The surface we are looking at belongs to a multi-ubiquitin domain-containing protein from Alphaproteobacteria. It runs from a short helix carrying glutamate and glutamine side chains across to a glycine-rich loop and a lysine-bearing strand, and a nanobody covers it.

The target sequence: MTSPQNGGKPPDIEHGLDHLKAAKHDLTLAHQAEHRTEDEIRKAEHEIEGALAHHETEIIVNSRPREIPGKIAGFEQVVQLAFPGGTADQNTVYSMTYRHAAAHPHAGELGPGGKVKVRKGTVFNVTRTVRS

The starting nanobody: EVQLVESGGGVVQPGGSLRLSCAASGFTISDDILYWYRQAAGIERELIASIWGPGGTMYVKSVKGRFTISRDNSENTMYLQMNSLRAEDTGLYYCATSLYEDVSPRGKLHWGQGTLVTVSS

Folding the sequences together gives this model.
């Protein structure tokens, strides 16, 4: 009786291991395909938003009407609207709240790097504080 | 995967010019909010310029009139043209974005690795 040097594994076990490796590979490919599809959806949504950017949205910043291109307002752009010429001074801190936004949450705080979907009548209150 | 890669940094004499590039992949820059930040030794990163999708721009006072932010949508690349460079402009320059689909009042910025600009003697 010969001792199986070829891996003390029955043929069914090696077949199972090969099947598992192939299944793991297929799962990886499917995940990569899913990511590509998500990227294409994201691209299409971005292109639609770009086409709408010729539509101006009237918002209110510190009680003054302002118009922005499109339907999304970023923290940094709202600061520029509130305080034209915008300054990134280490001693100046901006904070703001919003209300009547187009999507949830409809009101709250907007922080650096944040974005809010806006509609006519969305309101921002921007505060400038000098640290010292 | 979202990726930002800066290039174009280098050593330049005062009064000189450099053009920085920020190549984007994994998203389309055309209507995003895009930023340039810089970081000098021993201080926090500071925002120096930004661009809205349709073409609105913002500059901080220290660079206004000397730096110009722009983009080329066909190459999915943002640029920073830096003229009349001064020693105080020395630092690591980063591009950043807040992804279109990440529309949230608690922002999340995606950063590049940075490109070094040295304005010196």

All the structures and effects on binding described here come from computer prediction, and none has been measured in a laboratory. Residues are numbered sequentially along each chain, without an antibody numbering scheme.

At the start, the binder's Tyr35, Leu47, Trp52 and Met58 cover the target's helix at Glu76, Gln77 and Gln80. The binder's third loop, CDR3, makes backbone hydrogen bonds to target Gly111 and Lys115, while Asp32 and Ile33 in CDR1 also reach that lysine. Each step mutates the best design so far, which we call the current lead.

## Step 1: Y100Q and P105W

We begin with two CDR3 mutations, Y100Q and P105W, and the variant is predicted to bind worse. In the starting design, binder Tyr100 rests on target Ile72, and binder Pro105 nestles against the target's Tyr98, Pro105 and Leu110. The variant cannot be placed reliably, so its contacts are unknown. Tryptophan may be too bulky for the proline's niche. We keep the starting design.

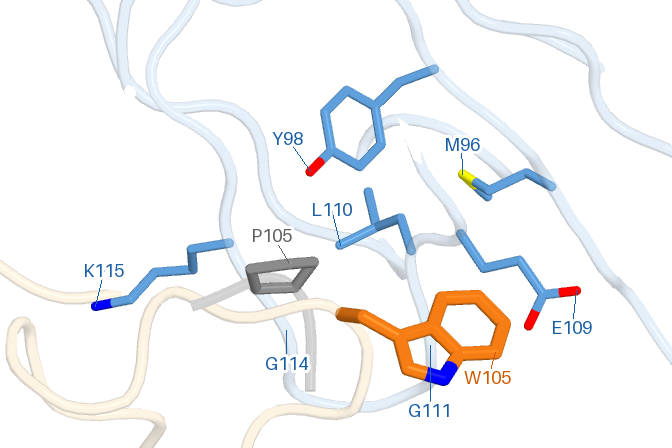
P105W is overlaid on the earlier pose near target Tyr98 and Leu110, with the old side chain gray, the new one orange and target residues blue. In every panel, a dashed line is a polar contact in that particular model; the text goes by what most predictions agree on, which may be fewer bonds.

## Step 2: E101S and R106S

With E101S and R106S, predicted binding is about the same. Neither charged CDR3 residue has a lasting contact, and the serines only graze target Lys115 and Gly114, respectively. These charges appear to matter little, and the current lead stays.

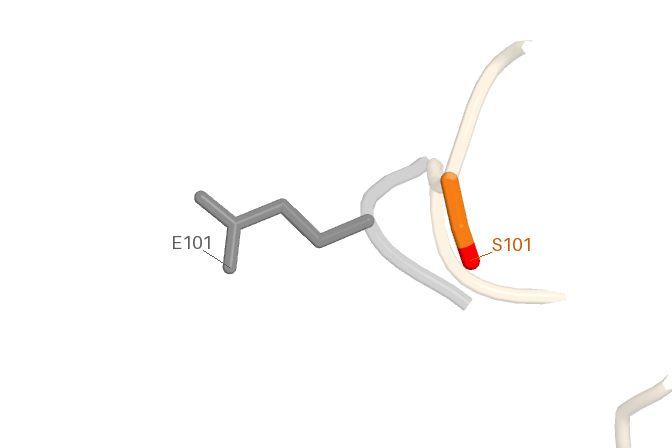
E101S is shown with the old binder laid onto the new pose and no target residue close enough to draw.

## Step 3: I33S and T57Q

I33S and T57Q leave predicted binding essentially unchanged. Binder Ile33 lies against target Gln77 and Lys115, whereas serine hydrogen-bonds to the lysine. Binder Asp32 loses its salt bridge, CDR3 gains some packing, and position 57 in CDR2 stays unengaged. Gains and losses seem to cancel, and neither mutation is kept.

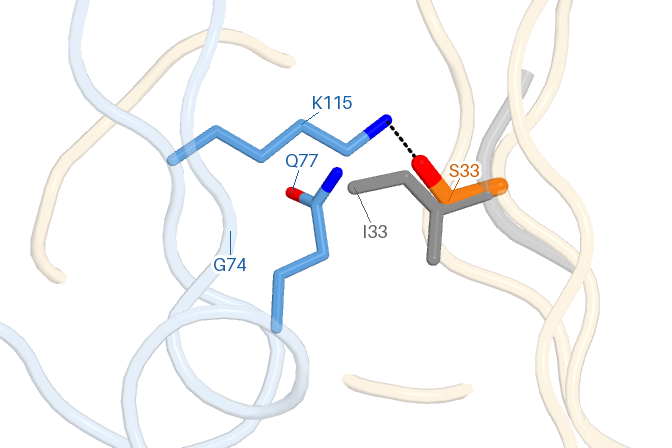
I33S appears beside target Gly74, Gln77 and Lys115.

## Step 4: I33F and P105N

Next come I33F and P105N, and this design is predicted to bind better. Binder Phe33 still meets target Gln77 and Lys115, and its larger ring also reaches Gly74. Binder Asn105 keeps the backbone bond to target Gly111, trading contact with the target's Pro105 and Leu110 for contact with Glu109 and a hydrogen bond to Tyr98.

The binder's Trp52 and Met58 also cover more of the helix, although its Asp32 salt bridge and Leu109 contact disappear. Broader packing could explain the gain, but we cannot credit either mutation alone. Both enter the current lead.

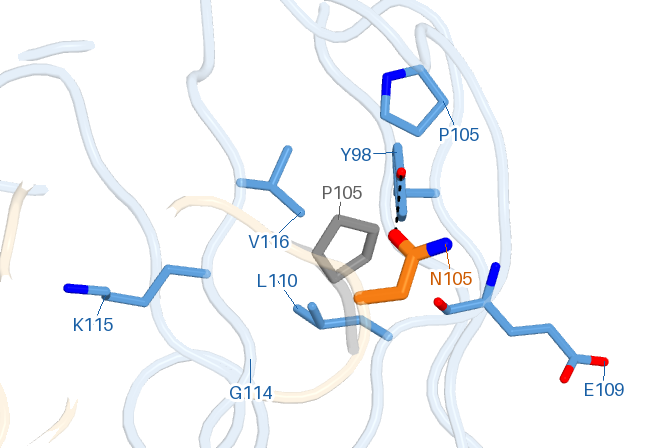
P105N is shown among target Tyr98, Pro105, Glu109 and Leu110.

## Step 5: Y35T and Y100S

Predicted binding is far weaker with Y35T and Y100S. Binder Tyr35, in CDR1, both leans on and hydrogen-bonds to target Glu76, while the short threonine finds no stable partner. Binder Ser100 gives up the tyrosine's contact with target Ile72. Binder Phe33 gains packing and the Asp32 salt bridge returns, but Met58 and Lys64 lose contacts. The missing reach of Tyr35 is a plausible cause, and we discard the pair.

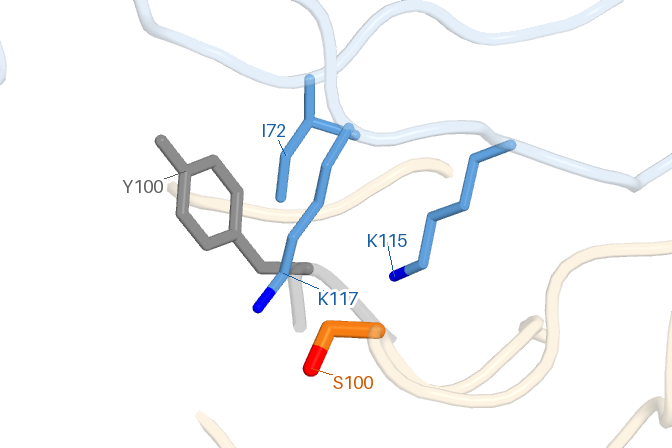
Y100S is drawn near target Ile72, Lys115 and Lys117, with the old binder laid onto the new pose.

## Step 6: S50D and Y59S

The CDR2 mutations S50D and Y59S give a design predicted to bind much worse. Binder Ser50 sits just within reach of target Glu76, and binder Tyr59 brushes target Thr87 and Ala88. No dependable complex emerges for the variant. Repulsion between the new aspartate and Glu76 is possible, as is simple crowding. The current lead stands.

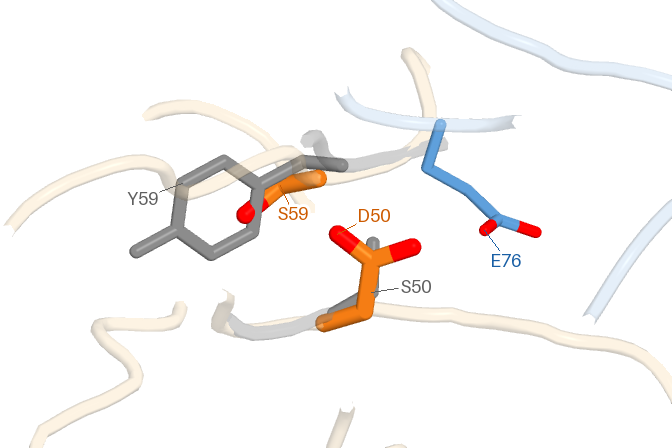
S50D and Y59S are overlaid on the earlier pose, with target Glu76 drawn.

## Step 7: S50K and T57I

S50K and T57I also make predicted binding far weaker. Binder Ser50 and Thr57 only skim target Glu76 and Gln80, and the variant's placement is too uncertain to read new contacts. Lysine might look like a natural partner for glutamate, but variants with either charge at position 50 have now fared badly, which suggests that space is the constraint. Neither mutation goes forward.

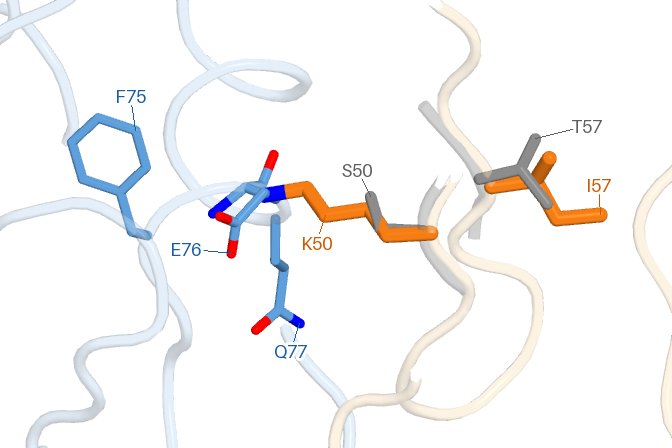
S50K and T57I are overlaid on the earlier pose beside target Phe75, Glu76 and Gln77.

## Step 8: M58F and N105P

Now take M58F and N105P: predicted binding is stronger. In CDR2, Phe58 keeps the methionine's contacts with target Glu76, Gln80 and Thr87, but drops Val79, Ala88 and Tyr94. The restored binder Pro105 gives up the hydrogen bond to target Tyr98 and fits against the target's Tyr98, Pro105, Leu110 and Val116.

A rigid, nonpolar proline plausibly suits that hydrophobic patch, and a flat ring may sit well on the helix, though their shares cannot be separated. This becomes the current lead, differing from the start by I33F and M58F.

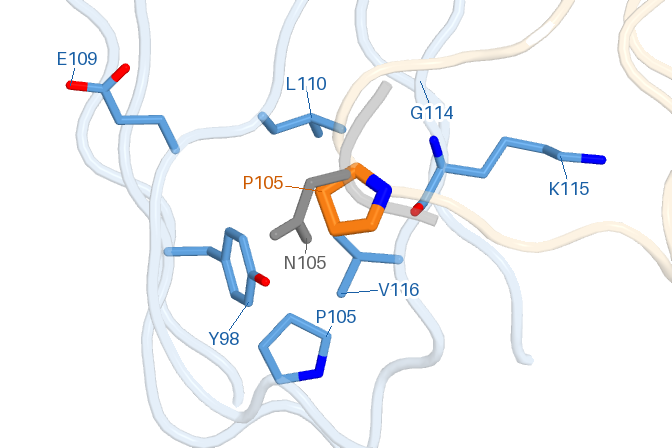
N105P is shown with target Tyr98, Pro105, Leu110 and Val116, the old binder laid onto the new pose.

## Step 9: G26A and Y100F

G26A with Y100F makes no appreciable difference to predicted binding. Binder position 26 in CDR1 holds no contact either way. Without the hydroxyl, binder residue 100 slips to a glancing touch on target Ile72 and Lys115, and binder Pro105 loses target Val116. Those contacts appear dispensable here. We stay with the current lead.

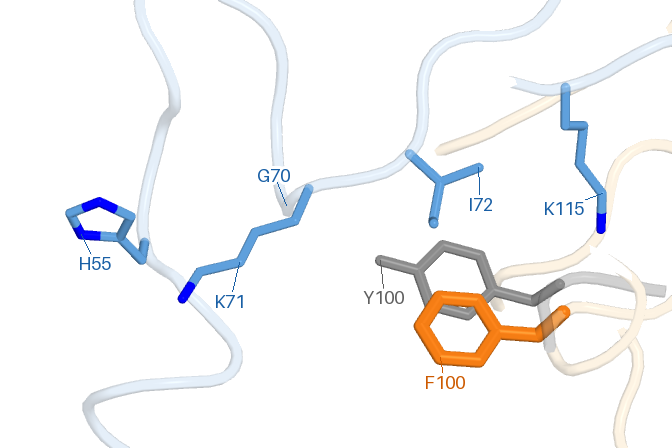
Y100F appears near target Lys71, Ile72 and Lys115.

## Step 10: F33T and D102E

The variant carrying F33T and D102E is predicted to bind far worse. Binder Phe33 spans target Gly74, Gln77 and Lys115, and threonine holds none of them. In CDR3, residue 102 just brushes target Lys115 as either acid, and Pro105 loses target Val116. Losing the ring is the likelier cause. Serine is tolerated at position 33 in step 3, but it replaces isoleucine there and makes a hydrogen bond that threonine lacks. The pair is dropped.

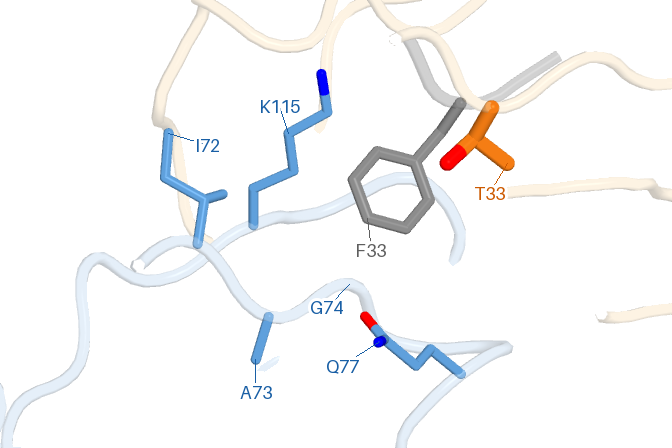
F33T is shown against target Gly74, Gln77 and Lys115.

## Step 11: S30G and F58L

After S30G and F58L, predicted binding holds level. Binder position 30 in CDR1 engages nothing before or after. Binder Leu58 retains target Glu76 and Gln80 and lets go of Thr87, so nonpolar bulk against the helix seems sufficient without an aromatic ring. The current lead keeps Ser30 and Phe58.

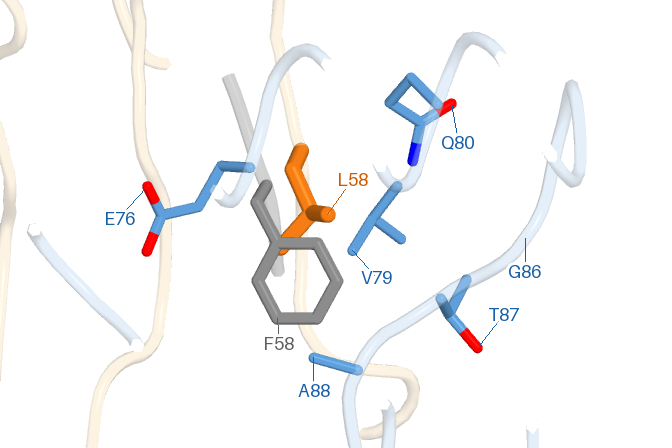
F58L is drawn with target Glu76, Gln80 and Thr87.

## Step 12: S50W and G107T

With S50W and G107T, the design is predicted to bind much worse. Both original residues are small and lightly engaged, binder Ser50 by target Glu76 and binder Gly107, in CDR3, by target Gly113 and Gly114. The variant has no trustworthy position on the target. Crowding by tryptophan would fit the earlier results at position 50, although threonine may also strain CDR3. We keep neither.

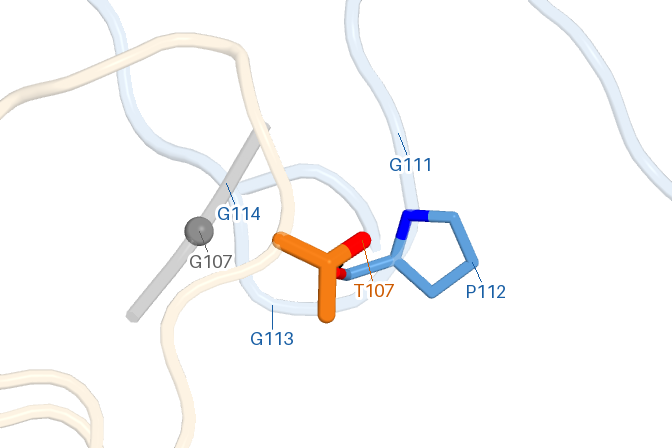
G107T appears beside the target loop from Gly111 to Gly114.

## Step 13: F27D and F58Y

F27D and F58Y weaken predicted binding. Binder Tyr58 stays on target Glu76 and Gln80, exchanging the Thr87 contact for a hydrogen bond to the backbone of Ala88. Binder residue 27 has no regular target partner in either form, so the contacts do not readily explain the loss. Burying a hydroxyl may be costly, or removing Phe27 may unsettle CDR1. The current lead is unchanged.

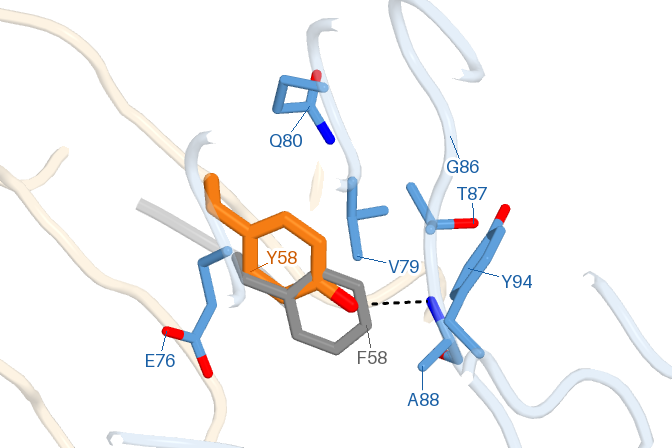
F58Y is shown among target Glu76, Gln80, Thr87 and Ala88.

## Step 14: W52F and G107N

A design with W52F and G107N is predicted to bind about as well as the current lead. In CDR2, Phe52 covers target Glu76, Gln77 and Gln80 just as tryptophan does, suggesting that a smaller ring will serve. Binder Asn107 settles against target Gly113, while binder Pro105 loses target Val116. Neither mutation is adopted.

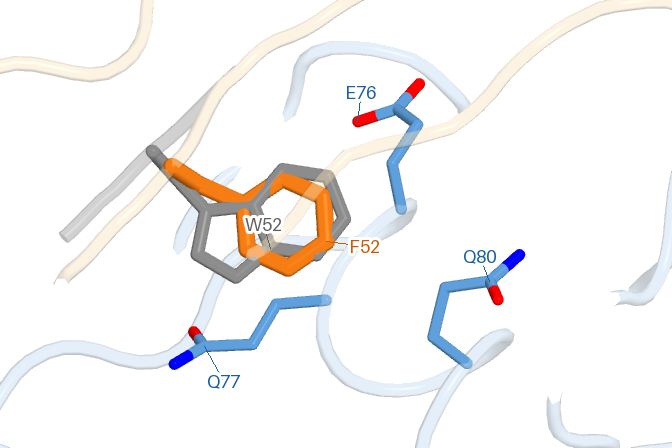
W52F faces target Glu76, Gln77 and Gln80.

## Step 15: F58P and S98R

For F58P and S98R, predicted binding is much weaker. Binder Phe58 lies on the target's helix, and Ser98 in CDR3 hydrogen-bonds to target Lys115 and the backbone of Gly113. With no credible arrangement for the variant, we can only infer: proline may distort the binder's strand, and a long, positive arginine may fit poorly beside the lysine. Both are set aside.

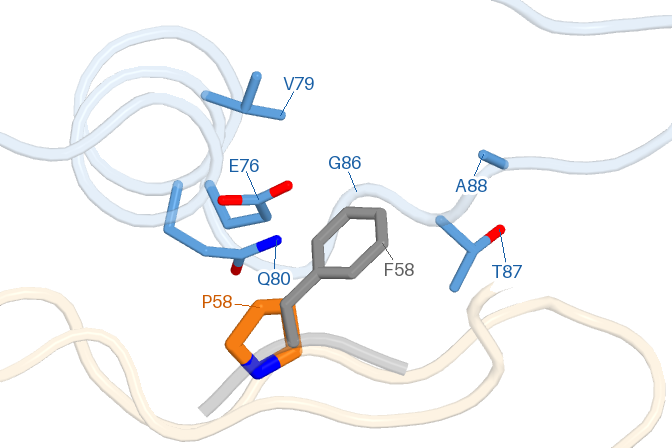
F58P is overlaid on the earlier pose near target Glu76, Gln80 and Thr87.

## Step 16: F27Y and S50H

F27Y and S50H yield a variant predicted to bind far worse. Binder residue 27 remains off the interface. Binder His50 presses on target Glu76, which serine scarcely reaches, but the nanobody shifts. Its Trp52 and Phe58 lose that glutamate, and its Lys61 loses a backbone hydrogen bond to target Ala88. A larger residue at position 50 seems to pry its neighbours away, and we retain the current lead.

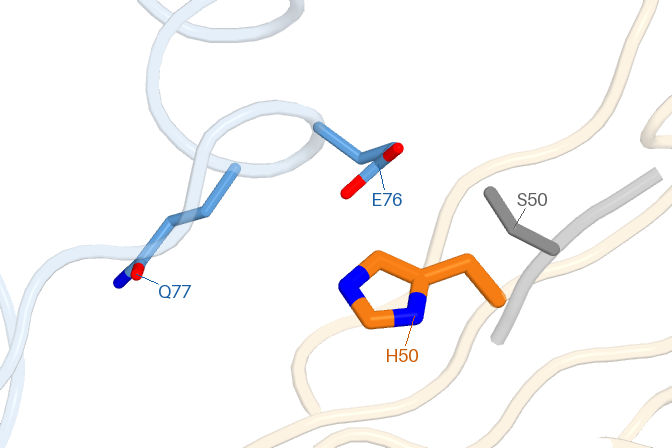
S50H is shown next to target Glu76 and Gln77.

## Step 17: S98T and Y100Q

With S98T and Y100Q in CDR3, the design is predicted to bind better. Binder Thr98 keeps a hydrogen bond to target Lys115 and, with its extra methyl group, also packs against it, giving up the serine's backbone-mediated bonds to Gly113 and Lys115. Binder Gln100 leaves target Ile72, while binder Phe33 spreads onto Ile72 and Ala73.

Binder Tyr35 gains a hydrogen bond to target Lys115 as binder Leu99 loses one, and binder Val103 releases target Val116. A snugger fit around the lysine and more room for Phe33 may both contribute. Y100Q also appears in step 1, which points toward P105W as the trouble there. Both of this step's mutations are kept.

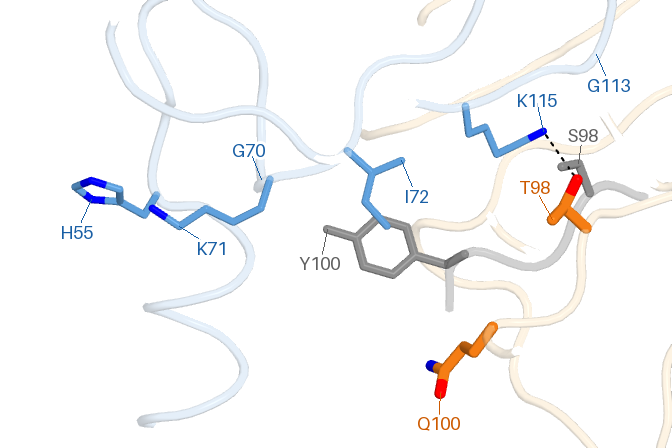
S98T and Y100Q are drawn with target Ile72, Gly113 and Lys115.

## What this target wants

The design from step 17 is the best overall. It carries I33F, M58F, S98T and Y100Q, has a confidently modelled interface, and is predicted to bind far better than the start.

Its sequence: EVQLVESGGGVVQPGGSLRLSCAASGFTISDDFLYWYRQAAGIERELIASIWGPGGTFYVKSVKGRFTISRDNSENTMYLQMNSLRAEDTGLYYCATTLQEDVSPRGKLHWGQGTLVTVSS

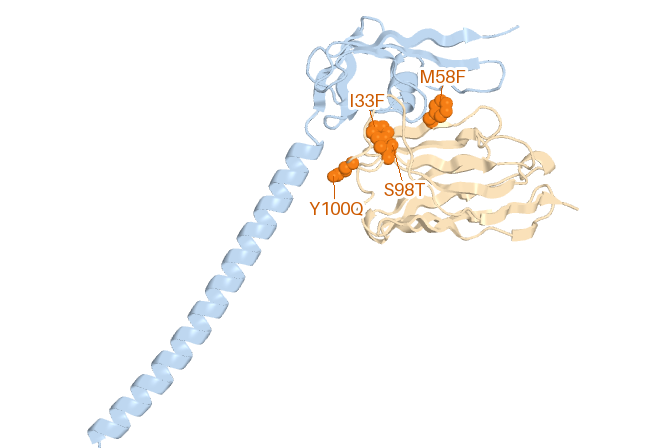
The whole final complex shows the target in pale blue and the binder in pale orange, with side chains that differ from the start as orange spheres.

Because the mutations come in pairs, preferences at single positions remain inferences. Over the target's helix, the predictions favor broad nonpolar side chains: phenylalanine at binder position 33, bridging target Ile72, Gln77 and Lys115, an aromatic ring at 52, and phenylalanine or leucine at 58. The binder's framework extends this surface, with Leu47 on target Glu76, and Lys61 and Lys64 on the target loop from Gly85 to Asp89.

Around target Lys115, they favor tyrosine at binder position 35, a small hydroxyl side chain such as threonine at 98, and backbone pairing through Ser104. Proline at binder position 105 suits the patch around target Tyr98 and Leu110, though asparagine is accommodated. Binder position 100 needs no ring, and the charges at 101 and 106 appear optional.

The predictions argue against threonine at binder positions 33 and 35, proline at 58, arginine at 98 and tryptophan at 105. Most consistently, they favor keeping the small binder Ser50 beside target Glu76: every variant with a larger residue there, whether acidic, basic or aromatic, is predicted to bind far worse.